The target was a sulfur transfer protein of thiamine biosynthesis from Euryarchaeota: MKVKVKVSLVGFEPKEKELILEENSTYLDILNIFSINPESVLILKDGSPVPLDDVVEEGEIKIMKVISGG

The starting design was an antibody Fv: VH: EVQLQQSGPELVKPGASVKVSCKASGYSFDHGLIYWVKQSHGKSLEWIGYIVPSNGFTSYNQKFKGKATLTVDKSSSTAFMHLNSLTSEDSAVYYCARLLHSGGEPKDYWGQGTSVTVSS VL: DIVLTQSPASLAVSLGQRATISCKASQSVSDDDFYVFNWYQQKPGQPPKLLIYAASNLASAIPARFSGSGSGTDFTLNIHPVQEEDAATYYCQQTDPLVWTFGGGTKLEIK

The predicted pose of the binder on its target:
């Protein structure tokens, strides 16, 4: 079963994107799609960080940069 | 099981410093962030700031910039809050806390609280 | 800075009745700004505990007698029917997106 996720990105392009992912995709897989360094971000769902190795749930997430403008 | 264990109560004199520890167990320390919260007697909860354990990034409530410094030691899975130049207004219970979205819902984890009493 | 104003500051409710707690934000809380509105319960000598997240979603293991509603600037926590173990202080909270703001608290007593 495929999983639909709306991704909002802060500090990256694109600013929004809807993804359709395979069942059992992880949040780390999403970062790889955008070529984002996992150490530079948090992924938020309902205002709370998700573990990167967790299986992706349907809904909305926010990818937020947590490193100084380096 | 996720646990946050804080250091014991502190009784200190004005002008001194204190360092409160928050040891995490039962989960990956590198994921997410750790919040610090102040609760003065008879007052509400105040957000102090947070730290991201994986890279040490911090963000502070403007009211606590210069008062509080947040750090982590990844090898011991411990977060620290340093309070400097203590006054009676700093007397409070201090909590470390973590929200982590897991199993389809946010889950909150709180330390037991550390009482800091500043008296002359 | 967002200010959250809770009312009443305290209330006493008989067993089995309804408790209603209000929280007003000084600025509108909107989905576009990634604001999240939560409710916490705190019993004496204990840390806070999440009850309601994202205005109306019940946290895990929280009884269905707790409910949350509201949007914009006005949010409400309802407890019905009130039970003995519900005696506590209740706090509203806003996140934006990782900055926390708390209301002043509402103490619920069982009379």
């Amino acid at each position: 079963m495929k999983v639909k996720v709306k991704v909002s990105l802060v500090g990256f392009e694109p600013k929004e994107k809807e993804l359709i992912l395979e069942e059992n995709s992880t949040y780390l897989d999403i970062l790889n799609i955008f070529s984002i360094n996992p150490e530079s971000v948090l992924i938020l769902k309902d205002g709370s960080p998700v573990p990167l190795d967790d299986v992706v749930e349907e809904g909305e997430i926010k990818i937020m940069k947590v490193i100084s403008g380096g | 099981e996720v646990q946050l264990q804080q250091s014991g109560p502190e009784l200190v004199k004005p002008g001194a410093s204190v360092k409160v520890s928050c040891k995490a167990s039962g989960y990956s320390f590198d994921h997410g962030l750790i919040y610090w919260v102040k609760q003065s007697h008879g007052k509400s909860l105040e957000w102090i700031g947070y730290i991201v354990p994986s890279n040490g990034f911090t963000s502070y409530n403007q009211k606590f910039k210069g008062k509080a410094t947040l750090t982590v030691d990844k090898s011991s899975s411990t977060a620290f809050m340093h309070l400097n130049s203590l006054t009676s207004e700093d007397s409070a219970v201090y909590y470390c806390a973590r929200l982590l979205h897991s199993g389809g819902e946010p889950k909150d984890y709180w330390g037991q609280g550390t009482s800091v009493t500043v008296s002359s | 800075d967002i200010v959250l104003t809770q009312s009443p500051a305290s209330l006493a409710v008989s067993l089995g009745q309804r408790a209603t707690i209000s929280c007003k934000a000084s600025q509108s809380v909107s989905d576009d700004d990634f604001y999240v509105f939560n409710w916490y319960q705190q019993k004496p000598g204990q840390p806070p505990k999440l009850l309601i997240y994202a205005a109306s979603n019940l946290a895990s293991a929280i009884p269905a007698r707790f409910s949350g509603s509201g949007s914009g600037t006005d949010f409400t926590l309802n407890i019905h029917p009130v039970q003995e173990e519900d005696a506590a202080t209740y706090y509203c909270q806003q996140t934006d997106p990782l900055v926390w703001t708390f209301g002043g608290g509402t103490k619920l007593e069982i009379k």

The site centred on the target's K45–D54 loop and the neighbouring strand residues L42, L44, K62 and M64. VH covered P49 and P51 in the loop and reached across to E39, V66 and I67, while VL lay against L44, D46, K62 and M64. Numbering is sequential along each chain; binder residues are marked VH or VL, and unmarked residues are the target's. All structures and binding outcomes here were computed predictions, and none was measured.

## Mutant 1: VH L33→F

VH L33, in CDR-H1, rested against L42 and P49. As a result of VH L33→F, predicted affinity decreased sharply, and the starting design remained the parent, the best design so far. The mutant could not be placed reliably on the target. Leucine probably made a close fit with this nonpolar patch that a larger, rigid ring could not reproduce.

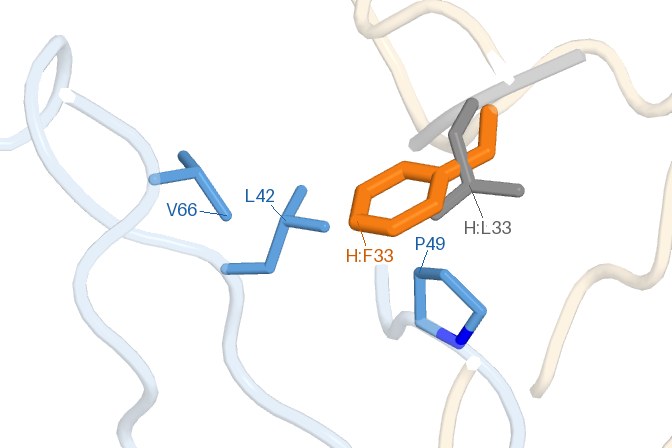
VH L33→F is overlaid on the parent's pose, with the old side chain in gray, the new one in orange and target residues L42, P49 and V66 in blue. Each close-up shows one of several predicted models, with close polar atoms joined by dashes; the description keeps to bonds found in a majority of the models.

## Mutant 2: VH L33→P and VH N55→D

These mutations replaced the same leucine and a CDR-H2 asparagine that hydrogen-bonded to the backbone of E39 and V66. Set against the parent, the mutant was a far weaker predicted binder and was dropped. Its binding position was uncertain. Proline removes a backbone NH and aspartate a side-chain hydrogen-bond donor, so either could have been responsible.

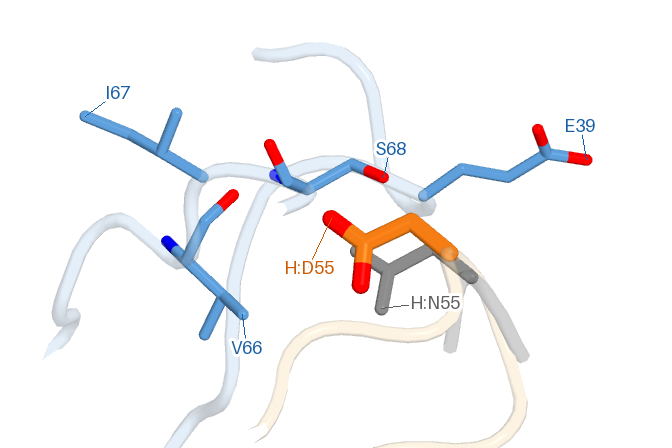
VH N55→D is shown with target residues E39, V66, I67 and S68.

## Mutant 3: VH L33→N

VH L33→N put a polar amide where leucine had met L42 and P49. Once it was made, the modelled interaction was severely undermined, and the parent stood. No dependable pose emerged. Asparagine is close to leucine in size, which suggested that nonpolar character mattered here as well as shape.

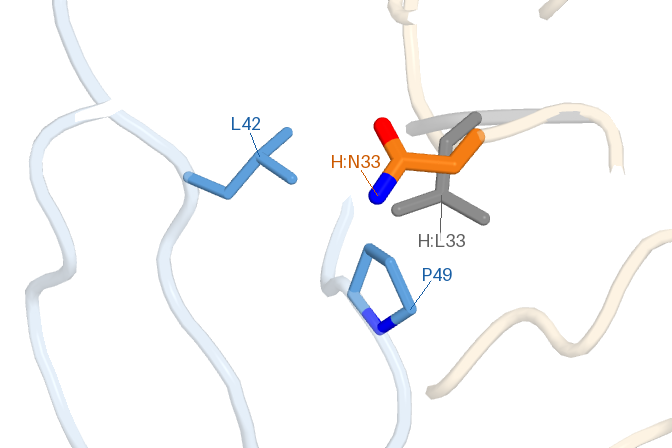
VH L33→N is overlaid on the parent's pose beside target residues L42 and P49.

## Mutant 4: VH S54→F and VH P106→K

VH S54 in CDR-H2 only grazed E39, and VH P106 in CDR-H3 scarcely reached S48. For VH S54→F with VH P106→K, the predicted outcome was a gain of affinity, and this mutant became the parent.

The phenylalanine lay against E39, while the lysine rested on S48 and hydrogen-bonded to it and to the backbone of K45 and D46. Nearby, VH H101 lost contact with S48 but bonded to E57, and VH S102 met P51 and bonded to D54. Both longer side chains probably helped span gaps, though their contributions were not separated.

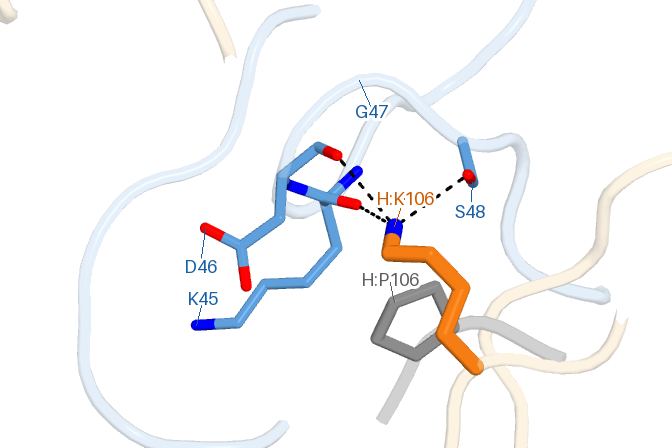
VH P106→K is shown with target residues K45, D46, G47 and S48.

## Mutant 5: VH L99→D

VH L99, in CDR-H3, made only glancing contact with S48 and P49. In comparison to the parent, the binder carrying VH L99→D showed a gain in predicted affinity and was carried forward.

The aspartate sat against S48 and hydrogen-bonded to it, and VH H101 regained its S48 contact. A short hydrogen-bond acceptor plausibly suited the serine hydroxyl better than leucine had. That apparently outweighed the loss of bonds from VH K106 to the K45 and D46 backbone, and from the VH G103 backbone to D54.

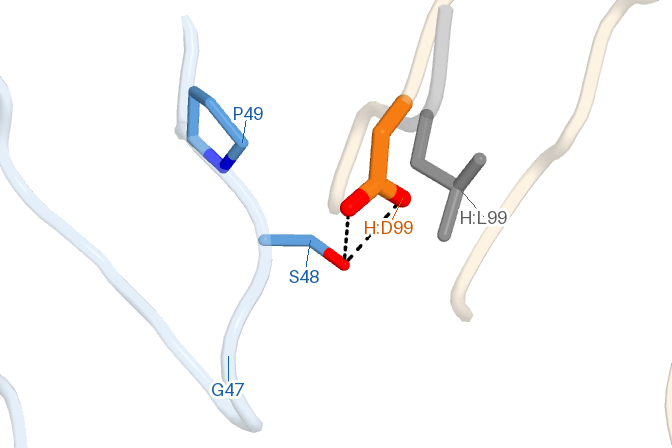
VH L99→D is shown with target residues G47, S48 and P49.

## Mutant 6: VH G32→F

VH G32, in CDR-H1, lay just within reach of L42 and P49. The binder was modified through VH G32→F, and its predicted affinity fell steeply, so glycine stayed. There was no reliable complex to inspect. The ring may have lacked room, or the loop may have needed a backbone conformation that favors glycine.

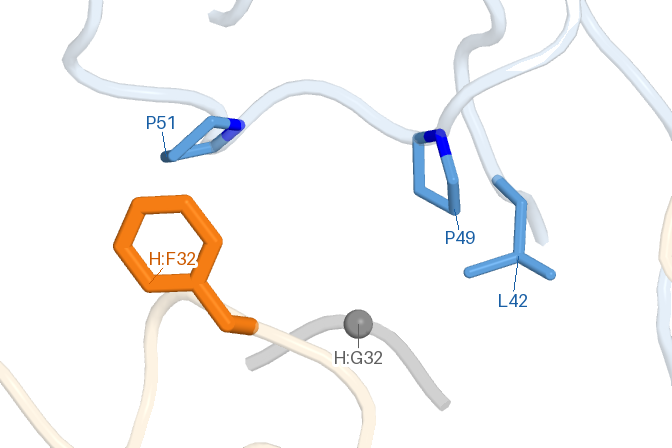
VH G32→F is shown with target residues L42, P49 and P51.

## Mutant 7: VH H101→T and VL P97→Q

VH H101 contacted K45, S48 and V50, hydrogen-bonded to E57 and paired its backbone with that of P49. VL P97, in CDR-L3, sat on L44 and M64. As a result of the two mutations, computed affinity decreased, and neither was kept.

Threonine retained the backbone bond and the V50 contact but lost K45, S48 and E57, while glutamine only brushed K62 and M64. Both positions gave up contacts, so either could have caused the decline.

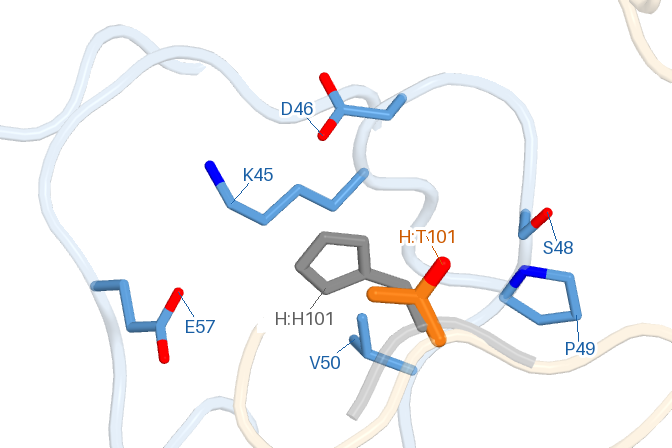
VH H101→T is shown with target residues K45, D46, S48, P49, V50 and E57.

## Mutant 8: VH N55→D

This time VH N55, which bonded to the target backbone around E39, was changed alone. Set against the parent, the VH N55→D mutant was predicted to bind far more weakly and was discarded. No pose could be trusted, but the chemistry offered a likely reason. Aspartate has nearly the same shape as asparagine, yet cannot donate a hydrogen bond to a backbone carbonyl, and it would bring negative charge close to E39.

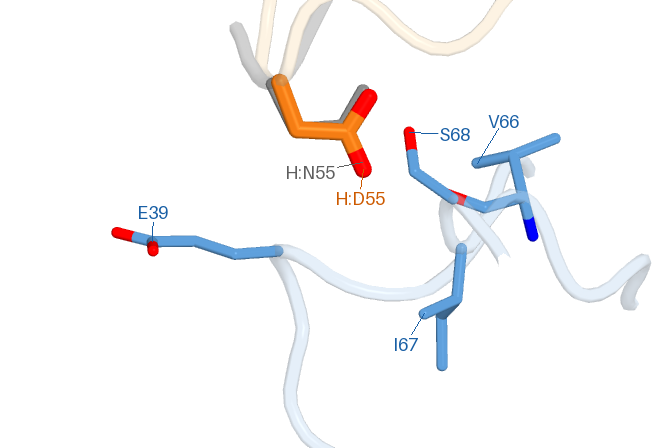
VH N55→D is overlaid on the parent's pose beside target residues E39, V66, I67 and S68.

## Mutant 9: VL L98→Y and VL W100→Y

In CDR-L3, VL L98 lay against L44 and M64, while VL W100 had no consistent target contact. Once both became tyrosine, the modelled interaction was strengthened, and the mutant became the parent.

VL Y98 kept M64, gave up L44 and hydrogen-bonded to the K65 backbone; VL Y100 just reached G47. Elsewhere, VH H31 gained contact with P51 and VL V36 with G47, while VH V52 lost V66. The gain could have come from the new bond or from a small resettling of the Fv.

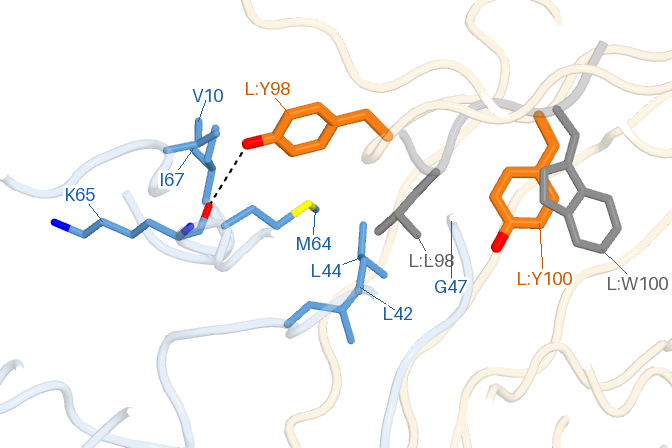
VL L98→Y and VL W100→Y are shown with target residues including L44, G47, M64 and K65.

## Mutant 10: VH Y50→F and VL F34→Y

VH Y50 in CDR-H2 lightly touched L42 and M64, and VL F34 in CDR-L1 rested on K62. For this pair, which removed one hydroxyl and added another, the predicted outcome was a loss of affinity, and the parent was retained.

VH F50 brushed only M64, VL Y34 still met K62, and VL P97 lost L44. Packing over the strands may have loosened, but these small shifts did not identify the mutation responsible.

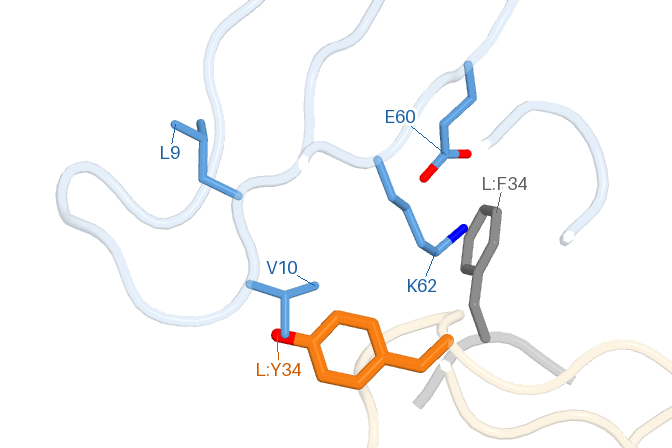
VL F34→Y is shown with target residues L9, V10, E60 and K62.

## Mutant 11: VL Y98→L

VL Y98→L restored leucine where tyrosine had contacted M64 and bonded to the K65 backbone. In comparison to the parent, the mutant showed essentially no change in predicted affinity, and the parent kept its tyrosine.

Leucine lost the bond but recovered L44, apparently an even trade. Since this mutant still carried VL W100→Y, that mutation was the likelier source of the gain in mutant 9.

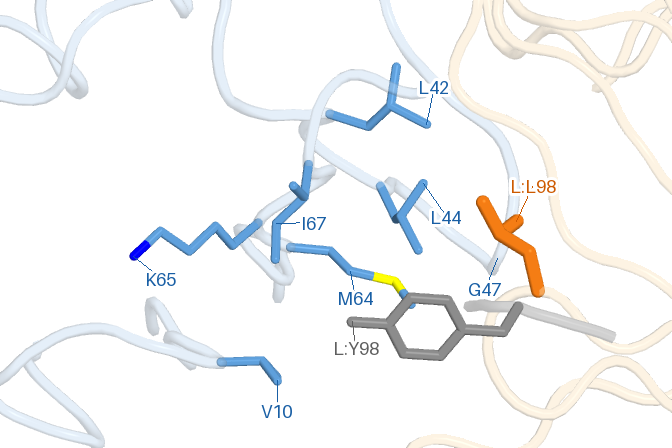
VL Y98→L is shown with target residues including L44, M64 and K65.

## Mutant 12: VL Y100→I

VL Y100 had only a marginal contact with G47. When the binder was modified through VL Y100→I, its predicted affinity fell, and tyrosine stayed. Isoleucine made no persistent target contact. So small a difference hardly explained why tyrosine seemed preferable to both isoleucine and tryptophan; a ring of its size may have supported the neighbouring binder loops.

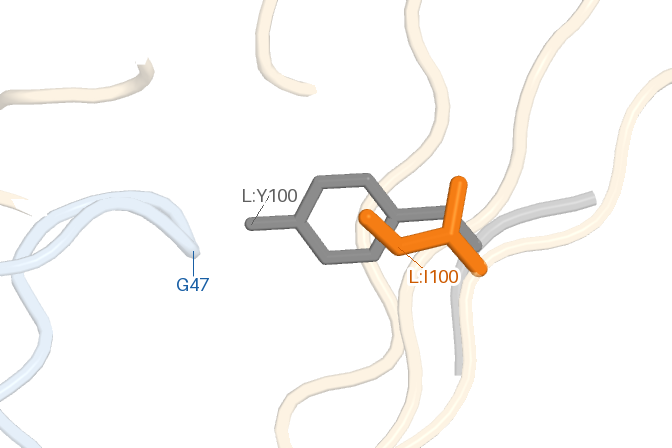
VL Y100→I is shown with target residue G47.

## Mutant 13: VH D99→R

VH D99 hydrogen-bonded to S48 and sat against both S48 and P49. As a result of VH D99→R, expected affinity dropped a long way, and the mutant was set aside. Its placement on the target was unresolved. Arginine probably removed a useful acceptor, crowded the loop and put positive charge near VH K106, which also engaged S48.

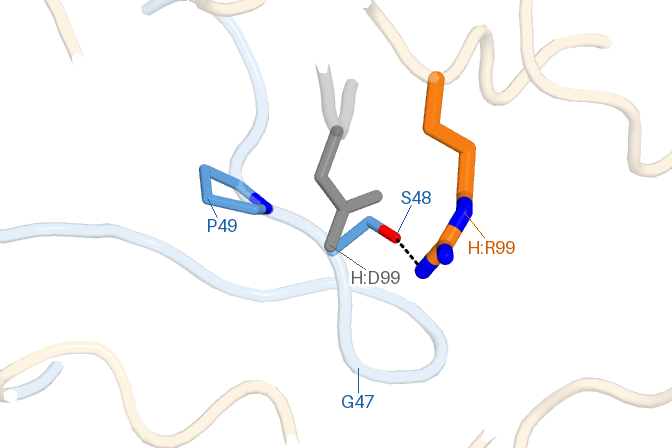
VH D99→R is shown with target residues G47, S48 and P49.

## Mutant 14: VH Y50→I and VH L100→H

VH Y50 skimmed L42 and M64, and VH L100 in CDR-H3 lay on P51. Set against the parent, the double mutant was a weaker predicted binder and was not kept.

Isoleucine had no lasting target contact, while histidine still met P51. VH F54 picked up V66, but VH H101 lost its bond to E57. That lost bond, a more polar partner for P51 or the missing tyrosine ring could each have contributed.

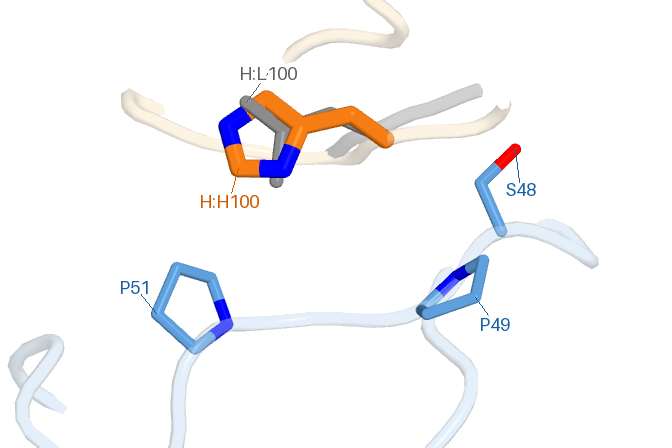
VH L100→H is shown with target residues S48, P49 and P51.

## Mutant 15: VH L100→G and VH K106→R

VH L100 covered P51, and VH K106 hydrogen-bonded to S48. Once VH L100→G and VH K106→R were made, the modelled interaction was greatly weakened, and the parent stood.

Glycine left P51 and only grazed S48 and P49, while arginine touched S48 without bonding to it. VH H101 gained a bond to the K45 backbone but lost E57, VH S102 lost its bond to D54, and VH D99 lost P49. The spread of changes suggested that CDR-H3 had shifted, through either mutation or both.

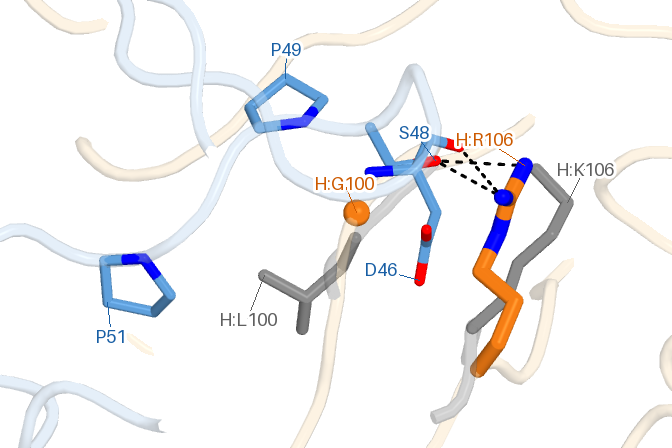
VH L100→G and VH K106→R are shown with target residues D46, S48, P49 and P51.

## Mutant 16: VH F54→L and VH L100→Y

VH F54 lay against E39 and L52, and VH L100 against P51. For VH F54→L with VH L100→Y, the predicted outcome was a loss of affinity, so neither was adopted.

The new leucine scarcely reached P38 and E39, and the tyrosine left P51 for faint contacts with S48 and P49. The first was perhaps too small and the second too bulky, though neither was tested alone.

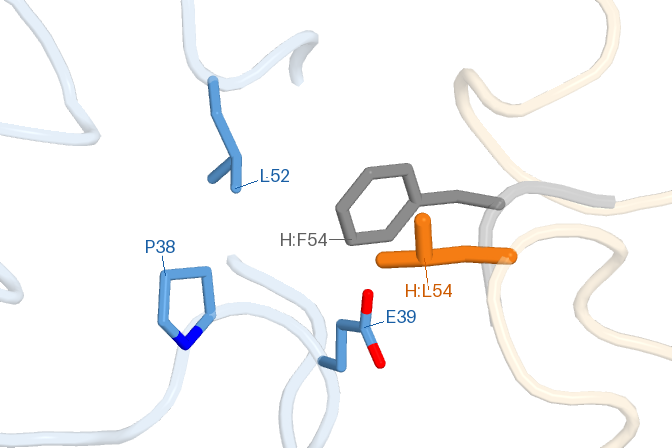
VH F54→L is shown with target residues P38, E39 and L52.

## Mutant 17: VH G103→A and VL F34→L

VH G103 in CDR-H3 sat at the edge of D54 and E57, and VL F34 rested on K62. In comparison to the parent, the binder carrying both mutations showed a large loss of predicted affinity and was dropped. Without a reliable pose, the cause stayed open. The added methyl may have strained a glycine turn, or leucine may have covered the K62 side chain less well than a flat ring.

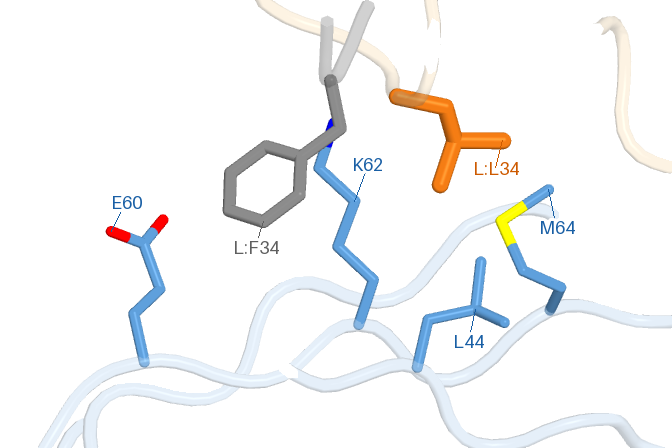
VL F34→L is shown with target residues L44, E60, K62 and M64.

## The resulting design

Mutant 9 was the best overall, with a confidently modelled interface and far better predicted binding than the starting design. It carried VH S54→F, VH L99→D, VH P106→K, VL L98→Y and VL W100→Y.

Its sequence was: VH: EVQLQQSGPELVKPGASVKVSCKASGYSFDHGLIYWVKQSHGKSLEWIGYIVPFNGFTSYNQKFKGKATLTVDKSSSTAFMHLNSLTSEDSAVYYCARDLHSGGEKKDYWGQGTSVTVSS VL: DIVLTQSPASLAVSLGQRATISCKASQSVSDDDFYVFNWYQQKPGQPPKLLIYAASNLASAIPARFSGSGSGTDFTLNIHPVQEEDAATYYCQQTDPYVYTFGGGTKLEIK

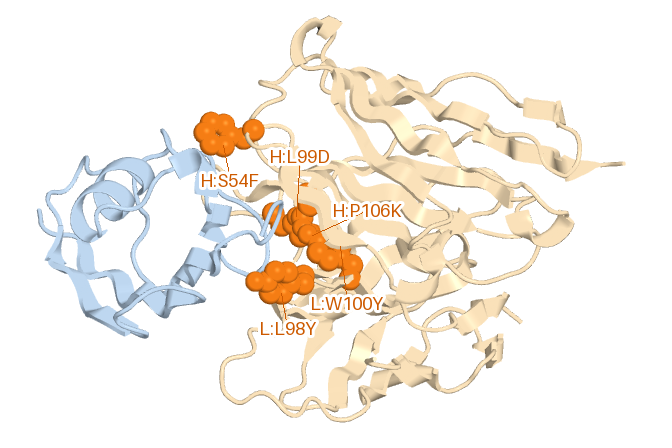
The whole final complex is shown with the target in pale blue, the binder in pale orange and the side chains that differ from the start as orange spheres.

## What this target wanted

The predictions favored a CDR-H3 that met the target loop with polar groups: a short acceptor at VH D99 and a donor at VH K106 for S48, with VH H101 bonding to E57 and the P49 backbone, and VH S102 to D54. Beside these they favored leucines on the target's prolines, VH L33 on P49 and VH L100 on P51. Near E39 they favored a neutral amide at VH N55 and an aromatic ring at VH F54.

On the strand side, the favored designs kept VL F34 on K62 and VL P97 on L44 and M64. VL position 98 accepted leucine or tyrosine against M64, while VL position 100 did best with tyrosine despite little direct contact.

The clearest things to avoid, each predicted to be very costly alone, were phenylalanine at VH 32, phenylalanine or asparagine at VH 33, aspartate at VH 55 and arginine at VH 99. The preferences for VH Y50, F54, L100, H101, G103 and K106, and for VL F34 and P97, were less certain, because the predictions favoring them came only from paired mutations.